# Side-chain substitutions in a nanobody against a DUF2218 protein

A surface that mixes nonpolar side chains, charged groups and exposed backbone poses a problem of compensation: whatever a binder takes away from water, it must repay with close packing or a well-placed polar partner. The site considered here, on a DUF2218 domain-containing protein from Paracandidimonas soli, has all three features. All structures and binding outcomes below come from computational prediction, and none is a measurement.

Target sequence: MPQSIARYITNEPARLILRLCKHWGHRFEVSFDDSQGEVWFDPVRCRMRVVDDGLDVVLEGPDTEGVRRMAPIFDNHIRRMNREPLSEPAWEHKDD

Starting nanobody: QVQLQESGGGLVQAGGSLRLSCAASGSVTSNNPMGWYRQAPGKEREFVAGIIPGLFDAYADSVKGRFTISRDNAKNTVYLQMNSLKPEDTAVYYCAVRVPPPGASTPGRRPFERYWGQGTQVTVSS

Predicted complex (target, then binder):
Amino acid sequence: MPQSIARYITNEPARLILRLCKHWGHRFEVSFDDSQGEVWFDPVRCRMRVVDDGLDVVLEGPDTEGVRRMAPIFDNHIRRMNREPLSEPAWEHKDD
Amino acid sequence: QVQLQESGGGLVQAGGSLRLSCAASGSVTSNNPMGWYRQAPGKEREFVAGIIPGLFDAYADSVKGRFTISRDNAKNTVYLQMNSLKPEDTAVYYCAVRVPPPGASTPGRRPFERYWGQGTQVTVSS
Repeated sequence: MPQSIARYITNEPARLILRLCKHWGHRFEVSFDDSQGEVWFDPVRCRMRVVDDGLDVVLEGPDTEGVRRMAPIFDNHIRRMNREPLSEPAWEHKDD
Repeated sequence: QVQLQESGGGLVQAGGSLRLSCAASGSVTSNNPMGWYRQAPGKEREFVAGIIPGLFDAYADSVKGRFTISRDNAKNTVYLQMNSLKPEDTAVYYCAVRVPPPGASTPGRRPFERYWGQGTQVTVSS
């Protein structure tokens, strides 16, 4: 299954999960707590997880181009929601 | 309640075209994800095309460049224009939508339910 993966360095990863899920929850199914979050863009699934130095993000779905297109959209949204500028993540794209 | 009615299926020769329609009623709005799936005999149902509200339209790799999804908001109807059809496209095509059930949201969770149409048969002969 196609995936796009990134890690964002931040000291407030749980806050970002909350803000992203509240933003997208108006239109999409979401589920989250203080350690992880999920957004169903159909057919692209977004999974977020708090890690030691920030936030891991996995985008996956049956549309290779759609998964890749979601990455810059996600990046644009998370940058608007962080209190400080985020470093640019290196997105990894895994085609199956 | 949500109801989806597909139409436009049929028998067509390889290389031909069909246009599927899915009329939605009930609590469905243009902000709800809608799309098309298909199921060939003996296979699992697979994603074909979908509208990601406010973002972009998505397509399975196998149909990209041949199929086009669109929506008519005034009619609450989603279309699938299928061009350059192949025998491998033979399947029952299902319209689907995801809609939040009323009052189901809780802190940290907004679940959606998926609703399916009855399906329309597409048969592509060689």

Residues are numbered sequentially along each chain, without an antibody numbering scheme. At the outset, the binder's CDR2 covers target F28 and F41, both in loops, and the helical residues M70 and I73. CDR3 runs along the target strand from V30 to F32 and offers arginines to target E29 and D42, while the framework reaches the region around target D63. Each step modifies the best design so far, the incumbent. All substitutions are in the binder.

## Y59->N

The Y59->N form of the binder is predicted to grip the target less tightly. In CDR2, Y59 makes a backbone hydrogen bond to target D63, whereas asparagine only grazes that residue. Binder D57 gains a salt bridge with target R69, but I52 loses contact with target D42 and P43, and P53 with target R27. Tyrosine may help hold the loop in position, and it stays.

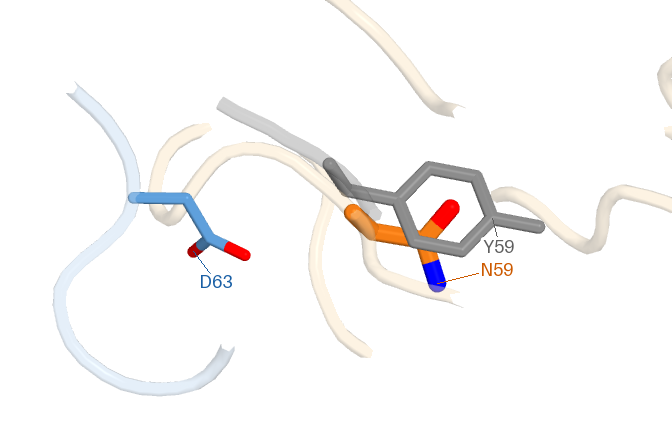
Y59->N beside target D63, with the old side chain in gray, the new one in orange and target residues in blue. Each close-up shows one of several predicted models, with close polar atoms joined by dashes; the text counts only contacts that most of the models share.

## I52->F and G54->D

The interface after I52->F and G54->D is predicted to be far less stable. No reliable placement of the binder emerges, so there are no new contacts to read. I52 of CDR2 sits among target F28, F41, D42 and P43, where a ring may be too bulky. Aspartate at 54 adds charge and restricts a flexible backbone. Either could be responsible, and neither is kept.

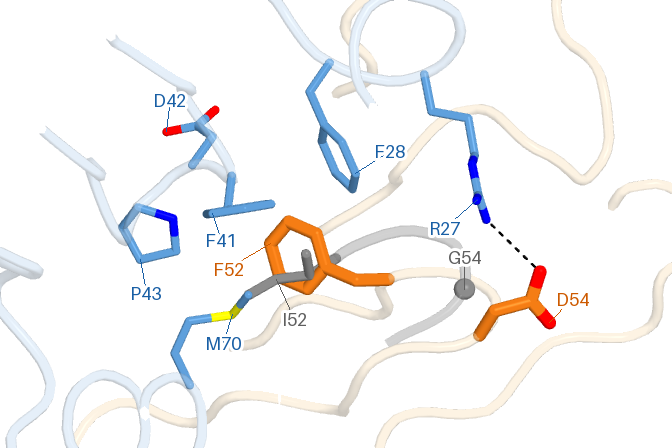
I52->F and G54->D with target R27, F28, F41, D42, P43 and M70.

## P33->N

The predicted effect of P33->N on binding is favorable. This CDR1 proline rests against target F28 but cannot donate a hydrogen bond. Asparagine bonds to the backbone of target F41 and D42, and new hydrogen bonds also join binder Y37 to target D42 and binder D61 to target P62. A small amide appears well suited to this exposed stretch of backbone. The variant becomes the incumbent.

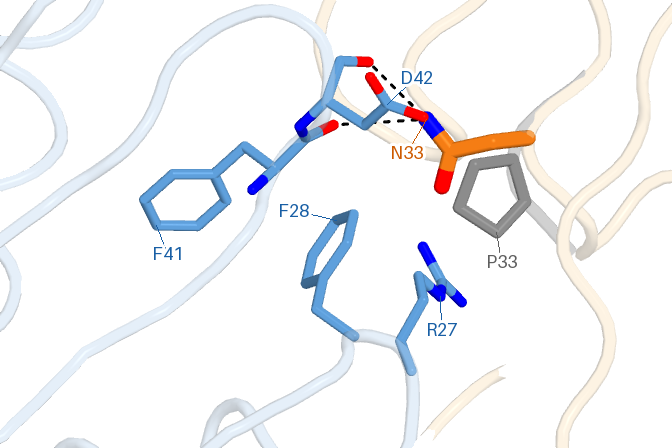
P33->N with target R27, F28, F41 and D42.

## L55->R and F112->Y

The variant carrying L55->R and F112->Y is expected to bind far less strongly than the incumbent, and the model cannot place it with confidence. L55 of CDR2 lies among target F28, F41, M70 and I73, a nonpolar setting where a charge should be costly. F112 of CDR3 lies along target R27 to E29. Arginine is the likelier culprit on chemical grounds, but the pair is not separated, and both are discarded.

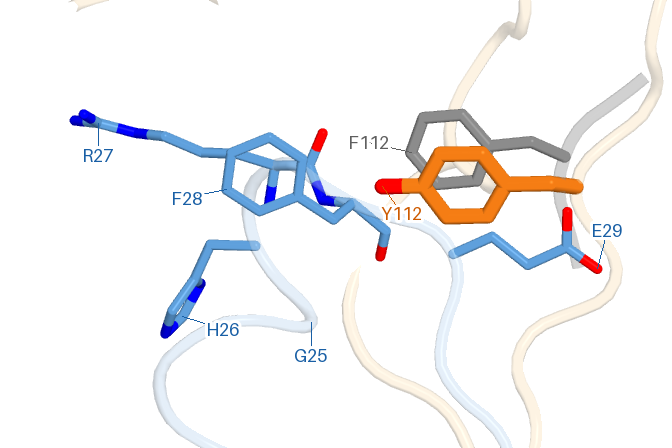
F112->Y beside the target segment from G25 to E29.

## P100->R and R110->T

With P100->R and R110->T, the binder is predicted to grip more tightly. Both lie in CDR3. P100 has no persistent target contact, whereas arginine there hydrogen-bonds to the backbone of target G25. R110 bonds to the backbone of target G25, H26 and V30. Threonine gives up H26, adds the backbone of F28, and nestles against G25 and V30. This closer fit may matter, although credit belongs to the pair, and both are carried forward.

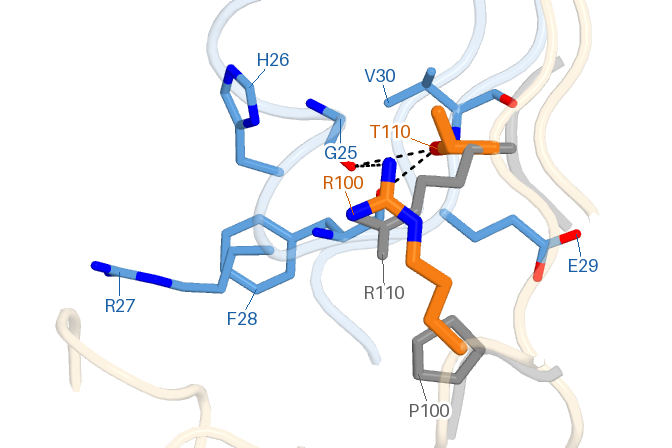
R110->T and P100->R with target G25 through V30.

## R100->S

The interface after R100->S is modelled to be about as stable as before. Serine makes no lasting target contact, so the hydrogen bond to target G25 disappears, as does the contact of binder P53 with target R27. The arginine's bond therefore seems dispensable, although serine does not test the effect of removing the original proline. The incumbent keeps R100.

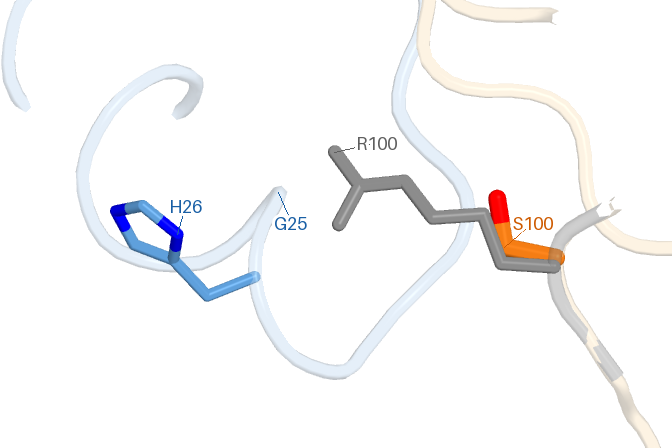
R100->S near target G25 and H26.

## R109->H and T110->Y

The computed effect of R109->H and T110->Y is favorable. In CDR3, R109 only skims target E29 to S31, while histidine hydrogen-bonds to E29 and lies against S31. Tyrosine at 110 gives up threonine's bonds to target G25 and F28, but preserves the backbone pairing with V30 and extends its packing to F32. Together they plausibly cover the strand better, and both enter the incumbent.

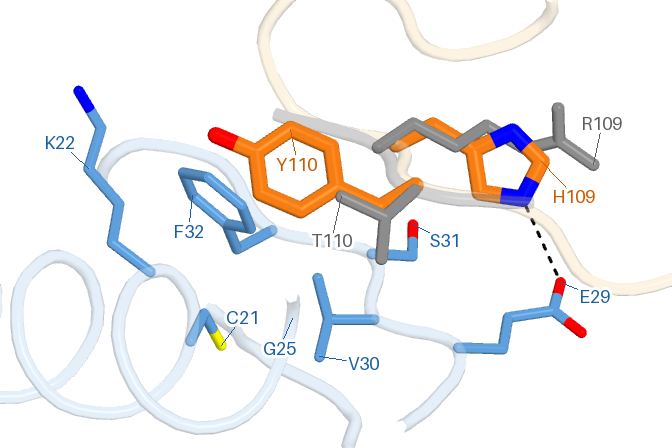
T110->Y and R109->H with target G25, E29, V30, S31 and F32.

## F56->Y and A58->S

The F56->Y and A58->S variant is predicted to bind much less strongly than the incumbent. Each substitution adds a hydroxyl to CDR2. F56 lies along the target helix at G66, R69, M70 and I73, but tyrosine retains only R69 and M70. Serine loses alanine's close fit against target P43 and D63, and binder N33, I52 and P53 also shed contacts. These snug positions may leave little room for polar groups. The incumbent stands.

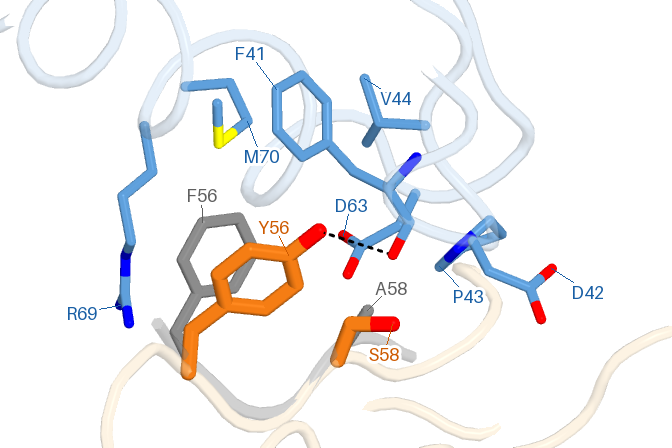
F56->Y and A58->S with target P43, D63, R69, M70 and nearby residues.

## P53->F and F112->L

The binder bearing P53->F and F112->L is expected to grip far less tightly. At 53 in CDR2, phenylalanine gains a backbone hydrogen bond to target R27 but loses proline's contact with F28. At 112 in CDR3, leucine gains a backbone bond to target E29 but leaves R27. Binder L55 also parts from target F28, and N33 and Y37 lose their bonds to target D42. The new bonds apparently cannot offset the wider disturbance, and the pair is dropped.

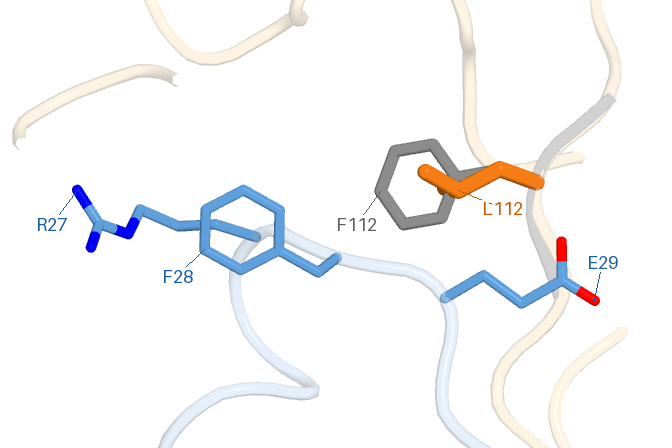
F112->L with target R27, F28 and E29.

## A104->G

The interface after A104->G is predicted to be about as stable as before. Neither residue makes sustained contact with the target from this part of CDR3, so losing the methyl group plausibly costs little. The incumbent retains alanine.

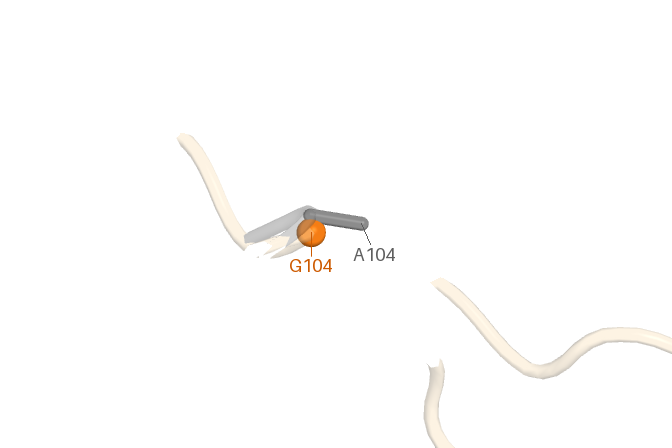
A104->G, with no target residue close enough to be drawn.

## N33->P

The modelled effect of N33->P is strongly detrimental. Restoring the CDR1 proline removes the hydrogen bonds to the backbone of target F41 and D42, leaving only glancing contact with R27 and F28. Binder Y37 also loses its bond to target D42. This reversal supports the value of asparagine even after the changes in CDR3, and N33 remains.

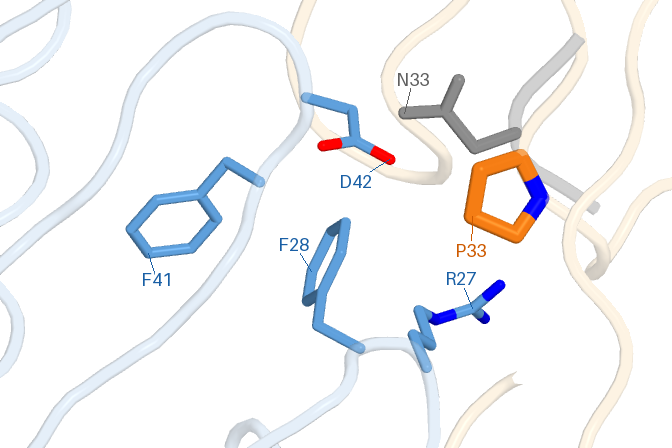
N33->P with target R27, F28, F41 and D42.

## D57->L and A58->G

The variant with D57->L and A58->G is computed to bind far less strongly than the incumbent. In CDR2, D57 is only marginally in contact with target D63, and leucine finds no steady partner. Glycine removes the methyl group that fits against target P43 and D63. Binder N33 and Y37 lose their hydrogen bonds to the target too, suggesting a shift beyond the substituted positions. Neither substitution is retained.

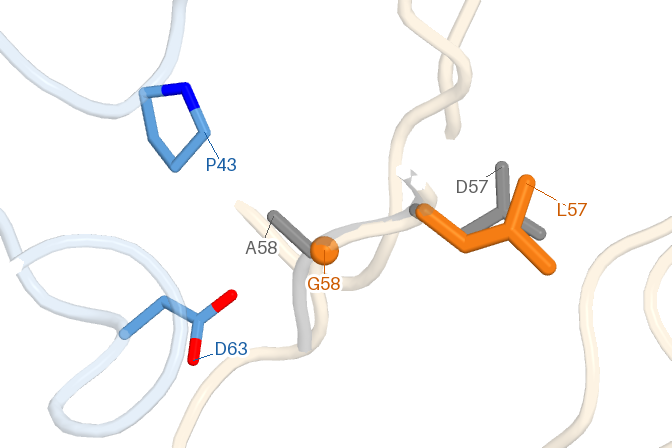
A58->G and D57->L beside target P43 and D63.

## I52->D and F56->Y

The I52->D and F56->Y form is predicted to grip much less tightly. Aspartate makes a salt bridge with target R27 and still meets F28, but abandons F41 and P43. Tyrosine hydrogen-bonds to the backbone of target G66 but loses I73. Elsewhere in CDR2, L55 leaves target M70 and I73, and P53 leaves F28. Polar gains seem a poor exchange for this nonpolar packing, and the incumbent is unchanged.

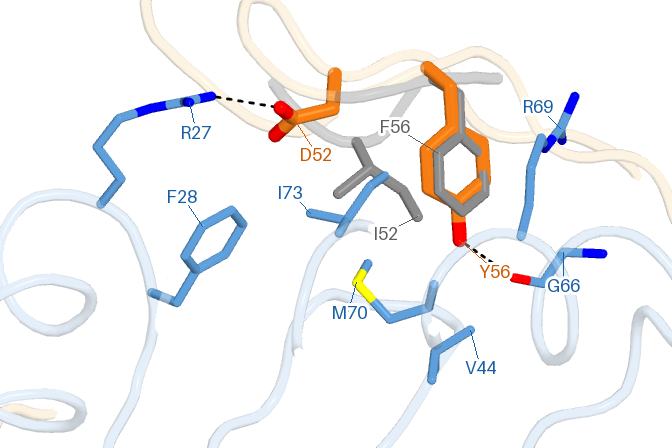
F56->Y and I52->D with target R27, F28, G66, R69, M70 and I73.

## R98->W and G108->L

The interface after R98->W and G108->L is expected to be far less stable. R98 of CDR3 forms salt bridges with target E29 and D42, whereas tryptophan offers only a hydrogen bond and packing to D42. Binder R114 loses its bridge to D42 as well. Leucine preserves the backbone bond from 108 to target F32 and presses against that residue, while binder Y110 loses contact with it. Lost charge pairing and crowding could both contribute, and the pair is set aside.

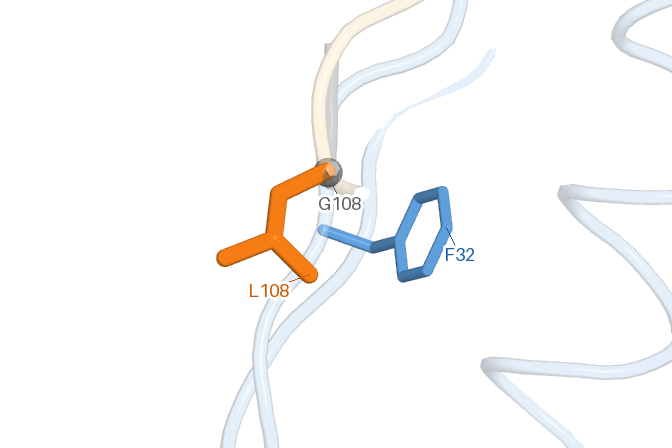
G108->L beside target F32.

## V99->A

The predicted effect of V99->A is roughly neutral. Neither side chain at this CDR3 position engages the target persistently. The hydrogen bond from binder Y37 to target D42 disappears without evident penalty, suggesting that it is not essential. Valine stays.

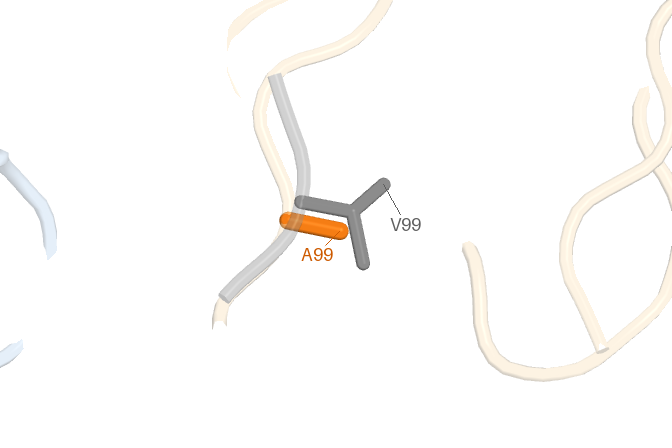
V99->A, with no target residue near enough to be shown.

## L55->T and Y59->R

The L55->T and Y59->R variant is modelled to bind far less strongly than the incumbent. Of leucine's nonpolar partners, threonine reaches only target I73, losing F28, F41 and M70. Arginine at 59 preserves the backbone hydrogen bond to target D63. The contacts thus point toward the shorter, more polar residue at 55, without isolating it. Both CDR2 substitutions are rejected.

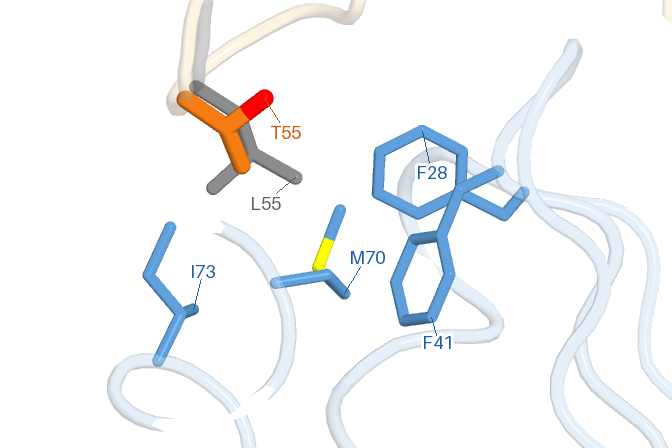
L55->T with target F28, F41, M70 and I73.

## N31->Q

The N31->Q form is predicted to grip about as tightly as the incumbent. The longer CDR1 amide turns a slight contact with target R27 into a hydrogen bond, while binder Y37 loses its bond to target D42. The new bond may do little more than replace one with water. N31 is kept.

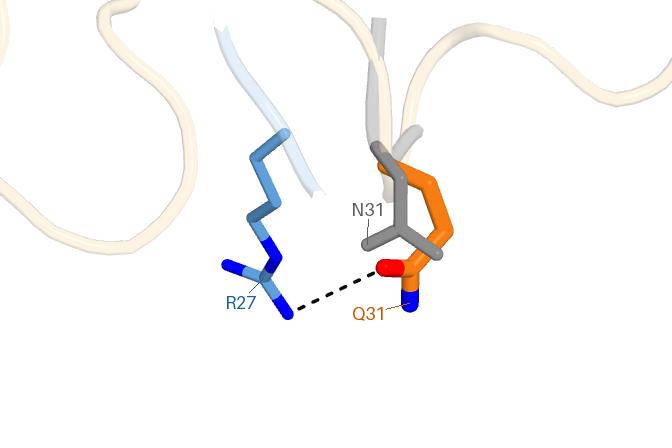
N31->Q beside target R27.

## Y110->R

The interface after Y110->R is computed to be about as stable as before. Arginine maintains the CDR3 contacts with target G25 and V30, including the backbone pairing, but loses F32. Binder Y37 and L55 also lose contact with target D42 and F28, respectively. The aromatic ring thus appears optional when H109 is present, although the incumbent keeps it.

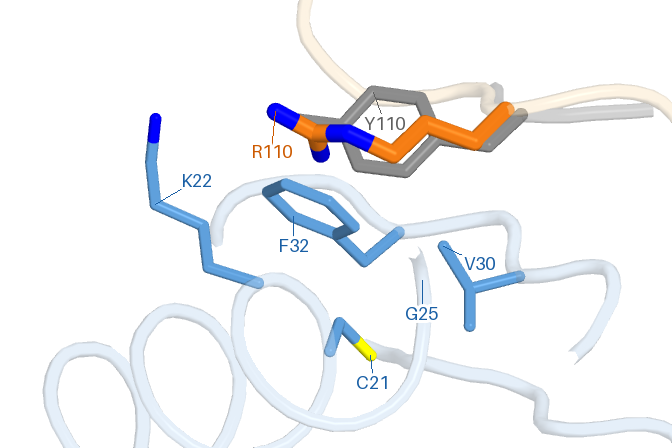
Y110->R with target C21, K22, G25, V30 and F32.

## N33->S and V99->A

The predicted effect of N33->S and V99->A is detrimental. Serine in CDR1 only brushes target D42 and makes neither of asparagine's bonds to the target backbone, while alanine at 99 again has no steady contact. Binder Y37 and L55 lose contact with target D42 and F28, respectively. Since V99->A alone is about neutral, the likely cause is serine's shorter reach. The incumbent is retained.

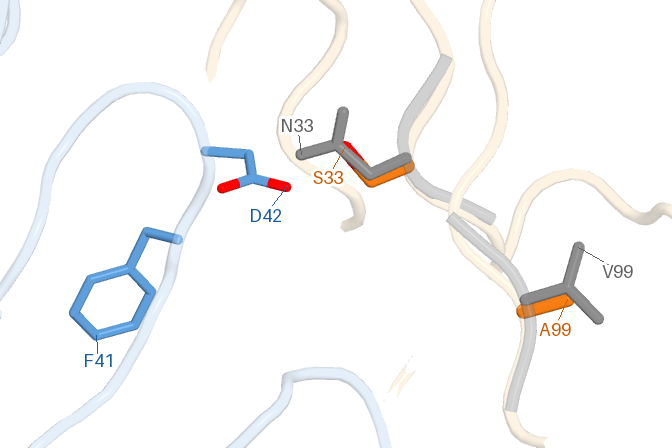
N33->S and V99->A with target F41 and D42.

## What the target wants from a binder

The best design carries P33->N, P100->R, R109->H and R110->Y, the last by way of threonine. It is predicted to bind far better than the starting nanobody, with a confidently modelled interface.

Final sequence: QVQLQESGGGLVQAGGSLRLSCAASGSVTSNNNMGWYRQAPGKEREFVAGIIPGLFDAYADSVKGRFTISRDNAKNTVYLQMNSLKPEDTAVYYCAVRVRPPGASTPGHYPFERYWGQGTQVTVSS

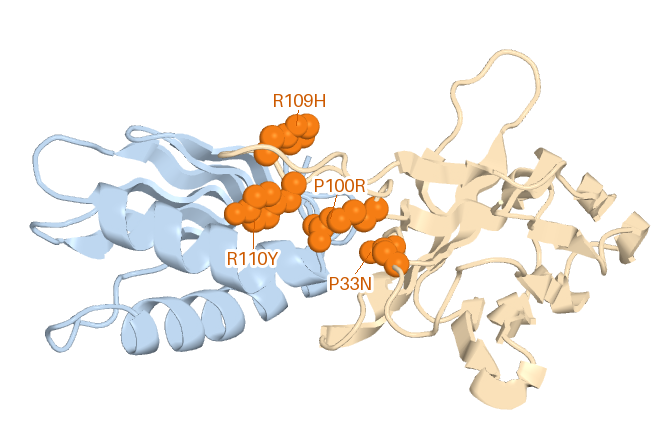
The final complex, with the target in pale blue, the binder in pale orange and side chains that differ from the start as orange spheres.

The predictions favor a closely fitted, nonpolar CDR2. Binder I52, P53, L55 and F56 cover target F28, F41, M70 and I73, while the small A58 fits against target P43. Every variant altering these positions fares much worse, although each contains two substitutions. Tyrosine is preferred to asparagine at 59, and variants that replace F112, beside target F28, also fare poorly.

The clearest single preference is for asparagine at binder position 33, where it reaches the backbone of target F41 and D42 as proline and serine do not. In CDR3, the predictions favor keeping R98 and R114 opposite the target's acidic residues, H109 beside target E29, and the backbone pairing of 108 and 110 with the target strand. Tyrosine and arginine serve about equally at 110, and binder positions 31, 99, 100 and 104 tolerate the alternatives tested against their final residues.

The changes to avoid are those that put charge, hydroxyl groups or extra bulk into the CDR2 patch, or that trade its packing for an isolated hydrogen bond or salt bridge.